# A nanobody against subtilisin inhibitor 1

How does a protein grip a nonpolar patch bordered by negative charge? That is the problem posed by this site on subtilisin inhibitor 1, from Pentapetalae. Isoleucines, prolines and a valine offer surface to bury, while the glutamates beside them need either water or hydrogen-bond partners. Every structure and binding effect described here comes from calculation, and none has been measured.

The target sequence, possibly one domain of the protein: MKESFGTDWSSPPGGKMSWPELLGVTAEEAERKIKEEKPELKIHIIPPNSMVTMDYRLDRVRLFVDESGKVAQEPRLG

The starting nanobody, numbered sequentially along its chain: QVQLVESGGGLVQVGGSLRLSCVVSGSISSSSFMGWYRQAPGKRREMVADIFGEKYTNYAGSVKGRFTISRDNAKKTSYLQMNNVKPEDTGVYYCRLIQSGDYWGQGTQVTVSS

This is the structural model for those sequences.
């Protein structure tokens, strides 16, 4: 089946979806830590005050950084 | 204290190439963004490309595959290689640096003609 309606237990209910522990670390260190845990994820580092697309991707983590290059929002899958 | 100086803008034919450069006076951080934005008449300034550190790049969808951003921290310079240019690439291109401050260049005109 290409689609599943109503019951999708393949979602990662116990899988890590966010990295609150990376708030305030440098973007490089955050990327390193995420890649250690899940090397397949694509990391996008986003400047302050940037527009991003409204799509949701399970293979991507956006790192929203402040002007000092430190993670300013809890990183999440999407 | 920090100044950004763009160069390389000008007239280019459709399908041609142009390379923009942005030199930073003062110190730059390895944990900084350097980027290129553009503004066409009557439109908002839009991101074209940015690079964080030495390797983390993002591109606007309209330029992906045609433009390449790079930076040389030793020369304090970012580059925007514009290939296969189109009329919609016409506009004023601005260099940006974000490092404990948000700095912009004065802009350089790129005009794509047929």
């Amino acid at each position: 089946m290409k689609e599943s309606f109503g019951t999708d237990w393949s979602s990662p209910p116990g899988g890590k979806m966010s990295w609150p522990e990376l708030l305030g670390v440098t973007a490089e260190e955050a990327e390193r830590k995420i890649k250690e845990e899940k090397p397949e994820l694509k990391i996008h580092i986003i400047p302050p005050n940037s527009m991003v697309t409204m799509d949701y991707r399970l293979d991507r983590v956006r790192l929203f950084v402040d002007e000092s290059g430190k993670v300013a929002q809890e990183p999440r899958l999407g | 204290q920090v100044q950004l100086v763009e160069s390389g803008g000008g007239l280019v034919q459709v399908g041609g190439s142009l390379r923009l450069s942005c030199v930073v006076s003062g110190s730059i951080s390895s944990s900084s963004f350097m980027g290129w934005y553009r503004q066409a008449p009557g439109k908002r300034r839009e991101m074209v490309a940015d690079i964080f550190g030495e390797k983390y790049t993002n591109y606007a969808g309209s330029v992906k595959g045609r433009f390449t951003i790079s930076r040389d921290n030793a020369k304090k310079t970012s580059y925007l290689q514009m290939n296969n240019v189109k009329p919609e690439d016409t506009g004023v291109y601005y260099c940006r640096l974000i490092q404990s401050g948000d700095y912009w260049g004065q802009g350089t005109q790129v005009t794509v003609s047929s």

At the outset, the binder's F33 covers target I45, I46, P47 and V65, and its F52 lies between the target's helix and strand. CDR2 hydrogen-bonds to target E31 and the I45 backbone, while CDR3 meets target P48 and E67. Each variant is built on the best design so far, the parent, and judged against it.

## CDR3 and the rim of the site

We begin with I98V, and predicted binding is unchanged. Valine is a carbon shorter than isoleucine, yet it still rests against target P48 and E67, and the binder's R96 gains a hydrogen bond to the P48 backbone. A slightly smaller branched side chain seems adequate, but with no gain, the parent stays.

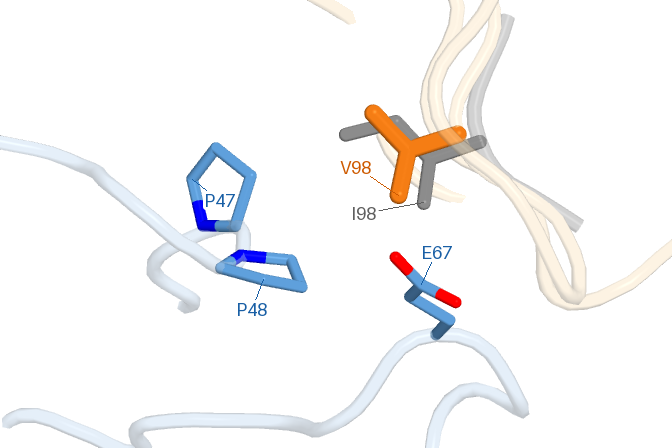
I98V beside target P47, P48 and E67, with the old side chain gray, the new one orange and target residues blue. These views use one predicted model apiece and draw its polar contacts as dashes; the discussion ignores those that don't recur across predictions.

R96M comes out behind in the prediction. The arginine only grazes target P48, and with methionine the calculation finds no dependable binding arrangement. So slight a contact does not explain the loss; the positive charge may help near an acidic target, or the arginine may support its loop.

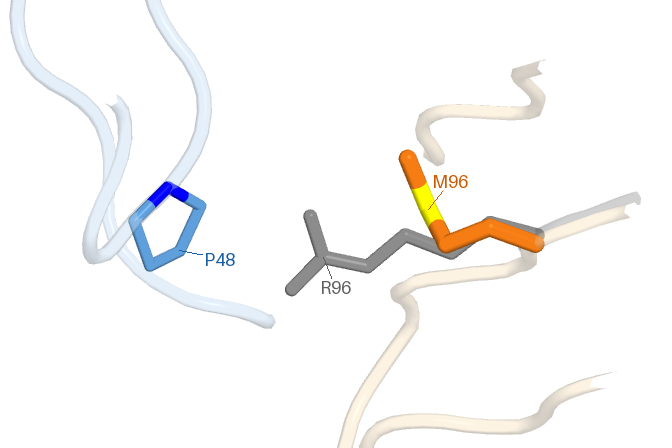
R96M near target P48.

With S31I, in CDR1, the predicted effect is neutral. Serine's hydrogen bond to target E28 gives way to isoleucine's contact with target S68. The exchange appears to be an even one, and serine stays.

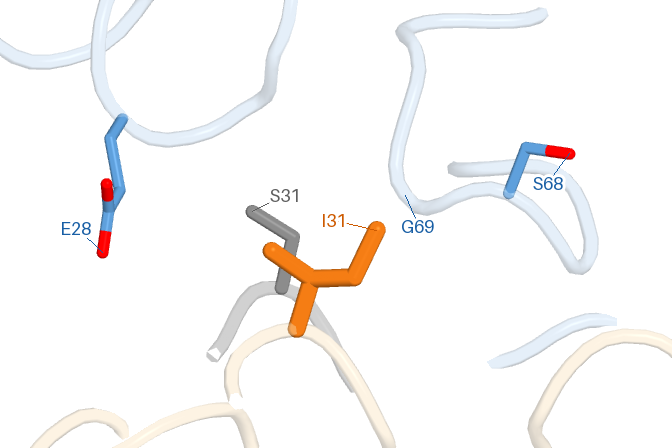
S31I with target E28, S68 and G69.

D102P also leaves predicted binding unchanged. The aspartate sits close to target E67, like charge against like, whereas proline only brushes that residue. Removing a repulsion sounds helpful, but this swap brings no net benefit and is not kept.

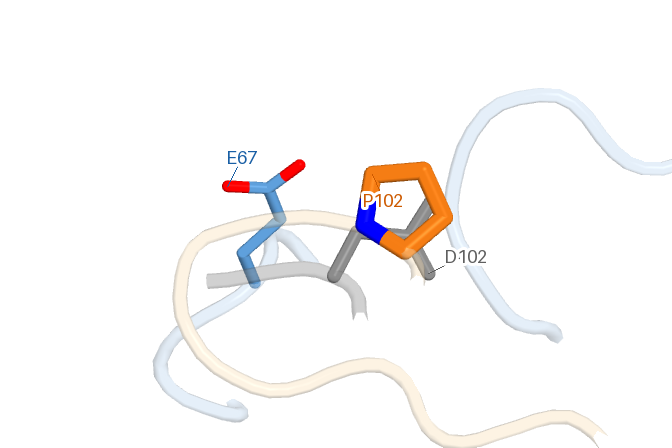
D102P beside target E67.

## Along the target's helix and strand

F33N/Y56D/S100D is predicted to bind more weakly, and no reliable complex emerges. In the parent, F33 covers the nonpolar patch, Y56 hydrogen-bonds to target E31, and S100 pairs its backbone with that of target E67. The variant removes a ring from the patch and puts acids where the binder faces glutamates. Any of these could hurt, and we cannot separate them.

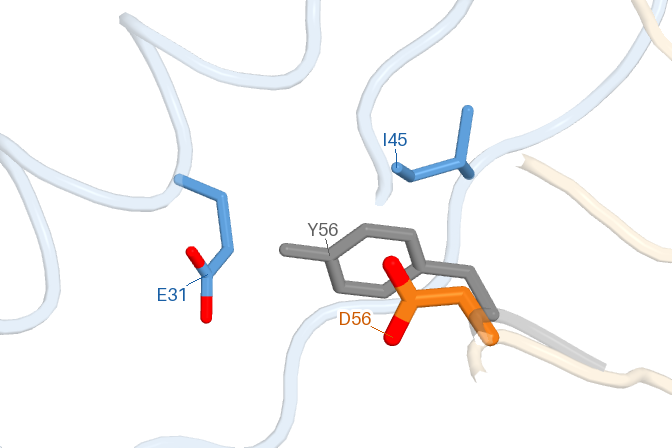
Y56D with target E31 and I45, the variant laid onto the parent's pose.

With Y56H, predicted binding is improved. Tyrosine hydrogen-bonds to target E31 and leans on both E31 and I45; histidine keeps the hydrogen bond and the I45 contact without pressing on the glutamate. The smaller polar ring may fit this border between charged and nonpolar surface more comfortably. This variant becomes the parent.

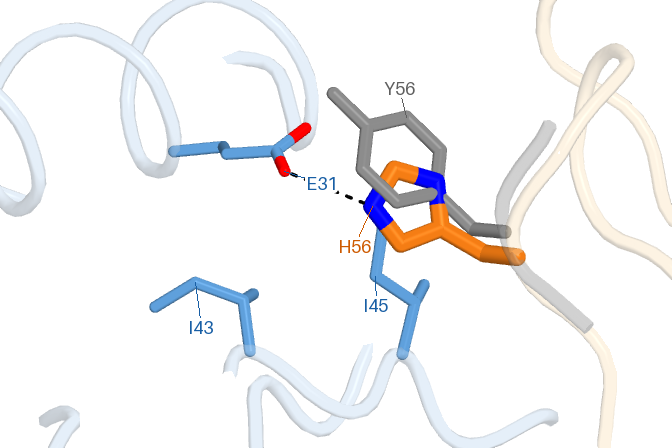
Y56H among target E31, I43 and I45.

Next is N58R, which draws level in the prediction. Asparagine's hydrogen bond to the target's I45 backbone is lost. Arginine lies against target P47 instead, while the binder's D50 loses its own hold on that proline. Gains and losses seem to cancel, and the parent is retained.

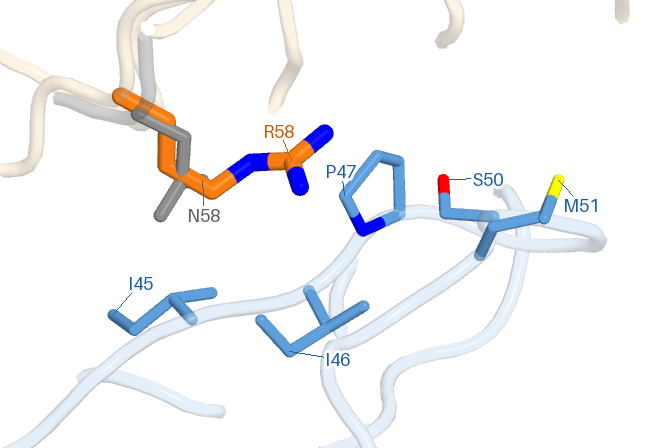
N58R with target I45, I46, P47, S50 and M51.

N58R/G101A/D102S is favored by the calculation. Again the bond to the target's I45 backbone goes, but now the arginine stretches along target I46 and P47 and hydrogen-bonds to target S50, using both its carbon chain and its polar tip. In CDR3, G101's backbone hydrogen bond to target E67 and D102's nearby charge both disappear, leaving alanine and serine in only faint contact with E67. Since N58R alone is neutral, the gain presumably involves the CDR3 swaps, alone or together with the arginine. All three are carried forward.

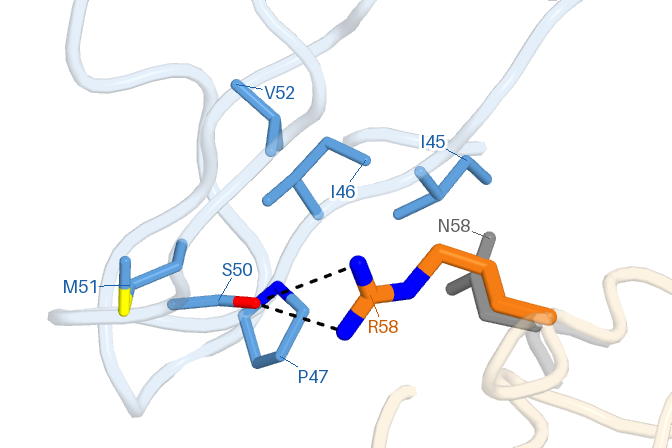
N58R with target I45, I46, P47, S50, M51 and V52.

## The central patch and the loop at target E67

F33V/F52L/I98S is strongly disfavored by the calculation, which cannot settle on a bound arrangement. The parent's F33 spans target I45 through P47 and V65; F52 meets target A27, E28, I45 and G69; and I98 meets target P48 and E67. All three side chains shrink, so lost nonpolar coverage is a likely cause, though no single swap can be blamed.

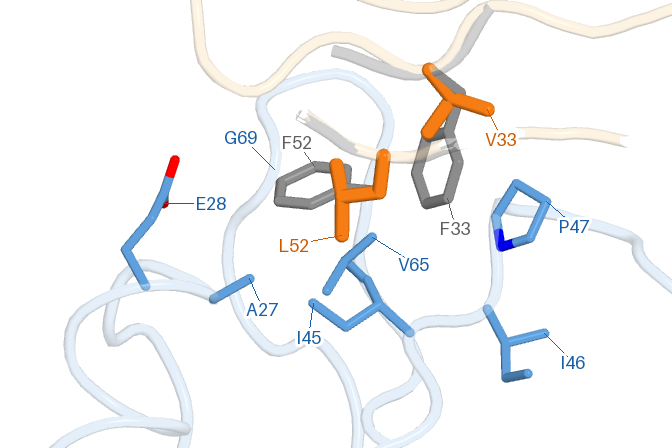
F52L and F33V with target A27, E28, I45, I46, P47, V65 and G69, the variant laid onto the parent's pose.

S100N comes out ahead in the prediction. Serine and asparagine make the same backbone-to-backbone hydrogen bond with target E67, so the contacts do not account for the gain. Asparagine might better suit the local shape of the loop. It joins the parent.

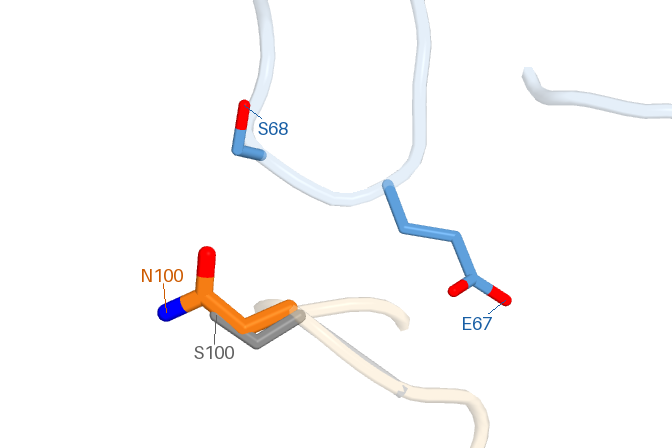
S100N beside target E67 and S68.

For I98A, the predicted effect is strongly negative. Isoleucine fills the space against target P48 and E67, and with alanine no dependable complex is found. Recall that valine is tolerated in an earlier parent. Together, these results suggest that the position can spare one carbon but needs more bulk than a methyl group.

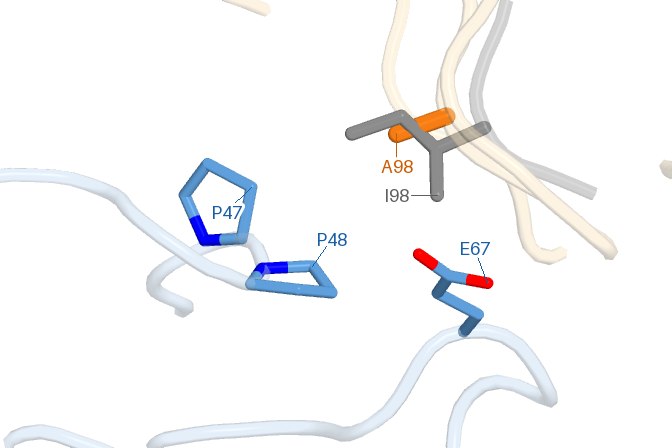
I98A with target P47, P48 and E67.

H56S/R58G/I98A falls far behind in the prediction, again with no reliable placement on the target. In the current parent, H56 hydrogen-bonds to target E31 and the I43 backbone while resting on I43 and I45. The variant removes that ring, the arginine that runs along target I46 and P47 to S50, and I98's bulk against target P48 and E67. Because I98A is so costly by itself, we learn little about the other two swaps.

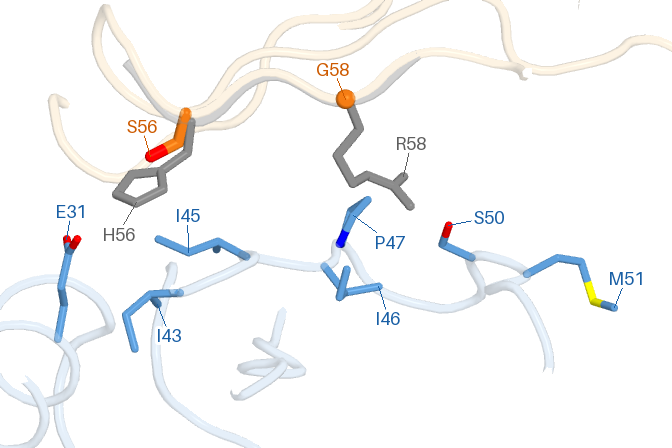
R58G and H56S with target E31, I43, I45, I46, P47, S50 and M51, the variant laid onto the parent's pose.

## CDR2 and its neighbors

F52S is predicted to bind far more weakly. Phenylalanine here bridges target A27 and E28 on the helix and I45 on the strand. Serine is probably too short and polar to fill that space, and the variant has no well-defined bound position.

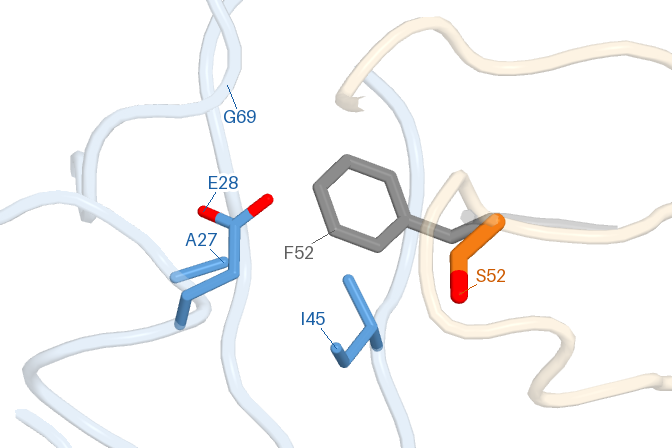
F52S with target A27, E28, I45 and G69, the variant laid onto the parent's pose.

With D50E/N100R/A101G, predicted binding is sharply reduced. Arginine at 100 keeps the backbone pairing with target E67, and glycine at 101 restores a backbone hydrogen bond to it. The longer E50 settles against target P47, which D50 only skims, while the binder's R58 loses contact with that proline. Competition for P47 may contribute, but the swaps cannot be disentangled. Notice that a regained hydrogen bond does not ensure a better prediction. The parent stays.

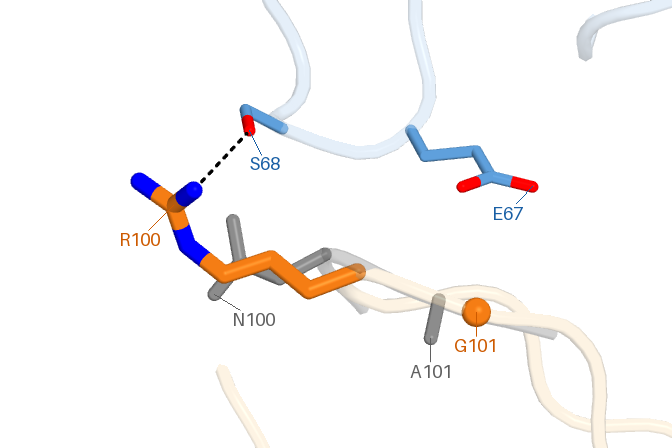
N100R and A101G beside target E67 and S68.

F52H is heavily disfavored by the calculation, and no trustworthy complex forms. Histidine puts a smaller, more polar ring in place of the one lying on target A27, E28 and I45. Taken with the serine result, this suggests that the position needs a large nonpolar face, and that aromaticity alone is insufficient.

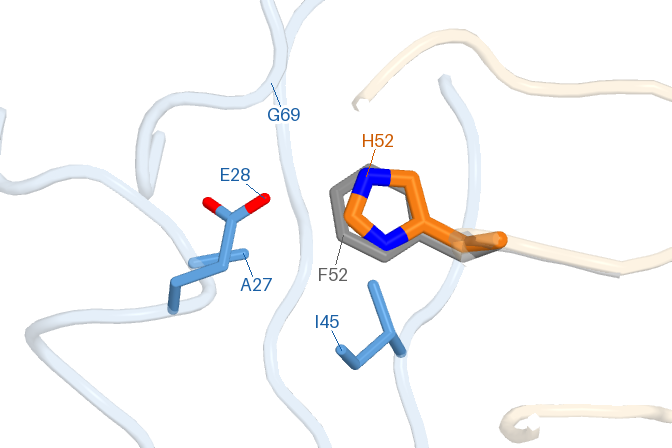
F52H with target A27, E28, I45 and G69, the variant laid onto the parent's pose.

The predicted effect of R58W is large and negative. Tryptophan lies against target H44 and hydrogen-bonds to it, but gives up arginine's contacts with target I46, P47 and S50. The rigid ring apparently cannot follow the path of the flexible chain, and its new partner does not compensate.

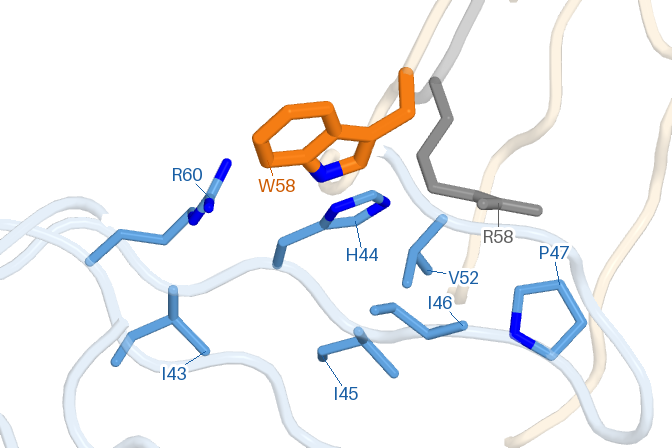
R58W with target I43, H44, I45, I46, P47, V52 and R60.

F33S comes out far behind in the prediction, with no convincing bound arrangement. A small hydroxyl side chain replaces the ring over target I45, I46, P47 and V65, probably leaving the patch poorly covered. This single swap supports what the combinations containing F33N and F33V could only suggest: the phenylalanine matters.

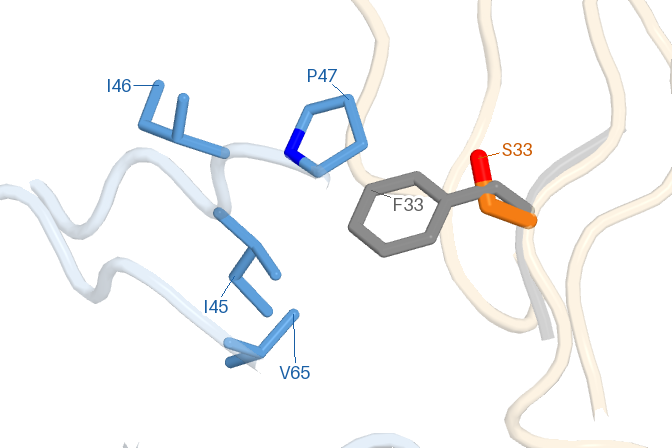
F33S with target I45, I46, P47 and V65, the variant laid onto the parent's pose.

D50G greatly reduces predicted binding. The aspartate hardly meets target P47 and glycine makes no consistent target contact, yet the whole nanobody sits differently. The lost contact seems too small to explain this. D50 may help organize the binding face, perhaps by positioning R58.

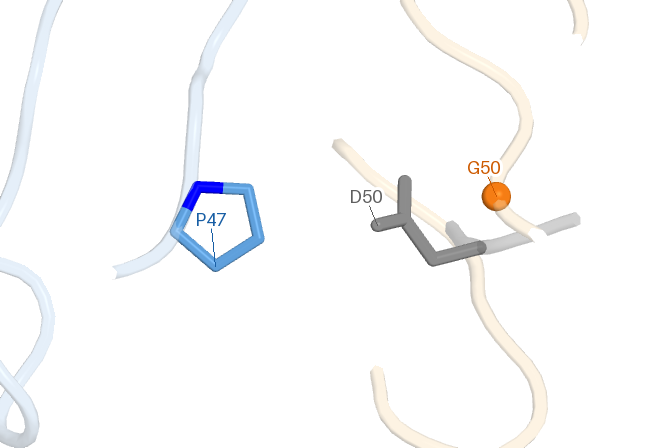
D50G near target P47.

## What the site asks of a binder

The best design carries Y56H/N58R/S100N/G101A/D102S. It is predicted to bind far more tightly than the starting nanobody, and its modelled interface is well defined.

Its sequence: QVQLVESGGGLVQVGGSLRLSCVVSGSISSSSFMGWYRQAPGKRREMVADIFGEKHTRYAGSVKGRFTISRDNAKKTSYLQMNNVKPEDTGVYYCRLIQNASYWGQGTQVTVSS

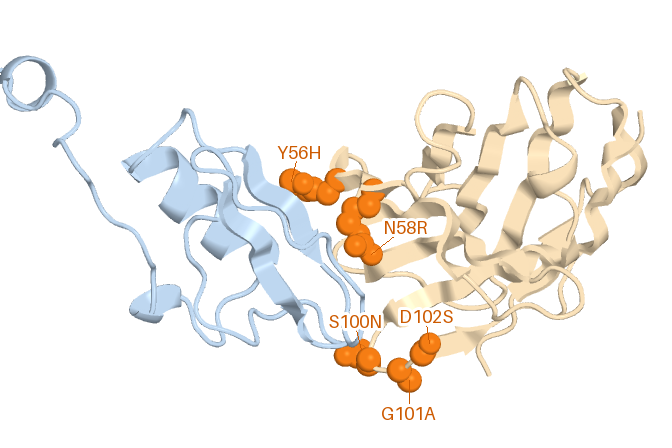
The whole final complex, with the target pale blue, the binder pale orange and side chains that differ from the start as orange spheres.

The predictions favor a binder with a nonpolar center: phenylalanine at 33 over target I45, I46, P47 and V65, phenylalanine at 52 between helix and strand, and isoleucine or valine at 98 against target P48 and E67.

Around that center, they favor polar side chains that fit closely. Histidine at 56 serves target E31 and the I43 backbone. Arginine at 58 reaches along target I46 and P47 to S50, with a predicted benefit seen only in company with A101 and S102. Asparagine is preferred to serine at 100, where the backbone pairs with target E67. Position 31 is more forgiving, accepting serine or isoleucine.

The calculations argue against small or polar replacements at 33 and 52, alanine at 98, and tryptophan at 58. They also favor keeping the binder's D50 and R96, which make little contact with the target but whose replacement by glycine and methionine, respectively, reduces predicted binding.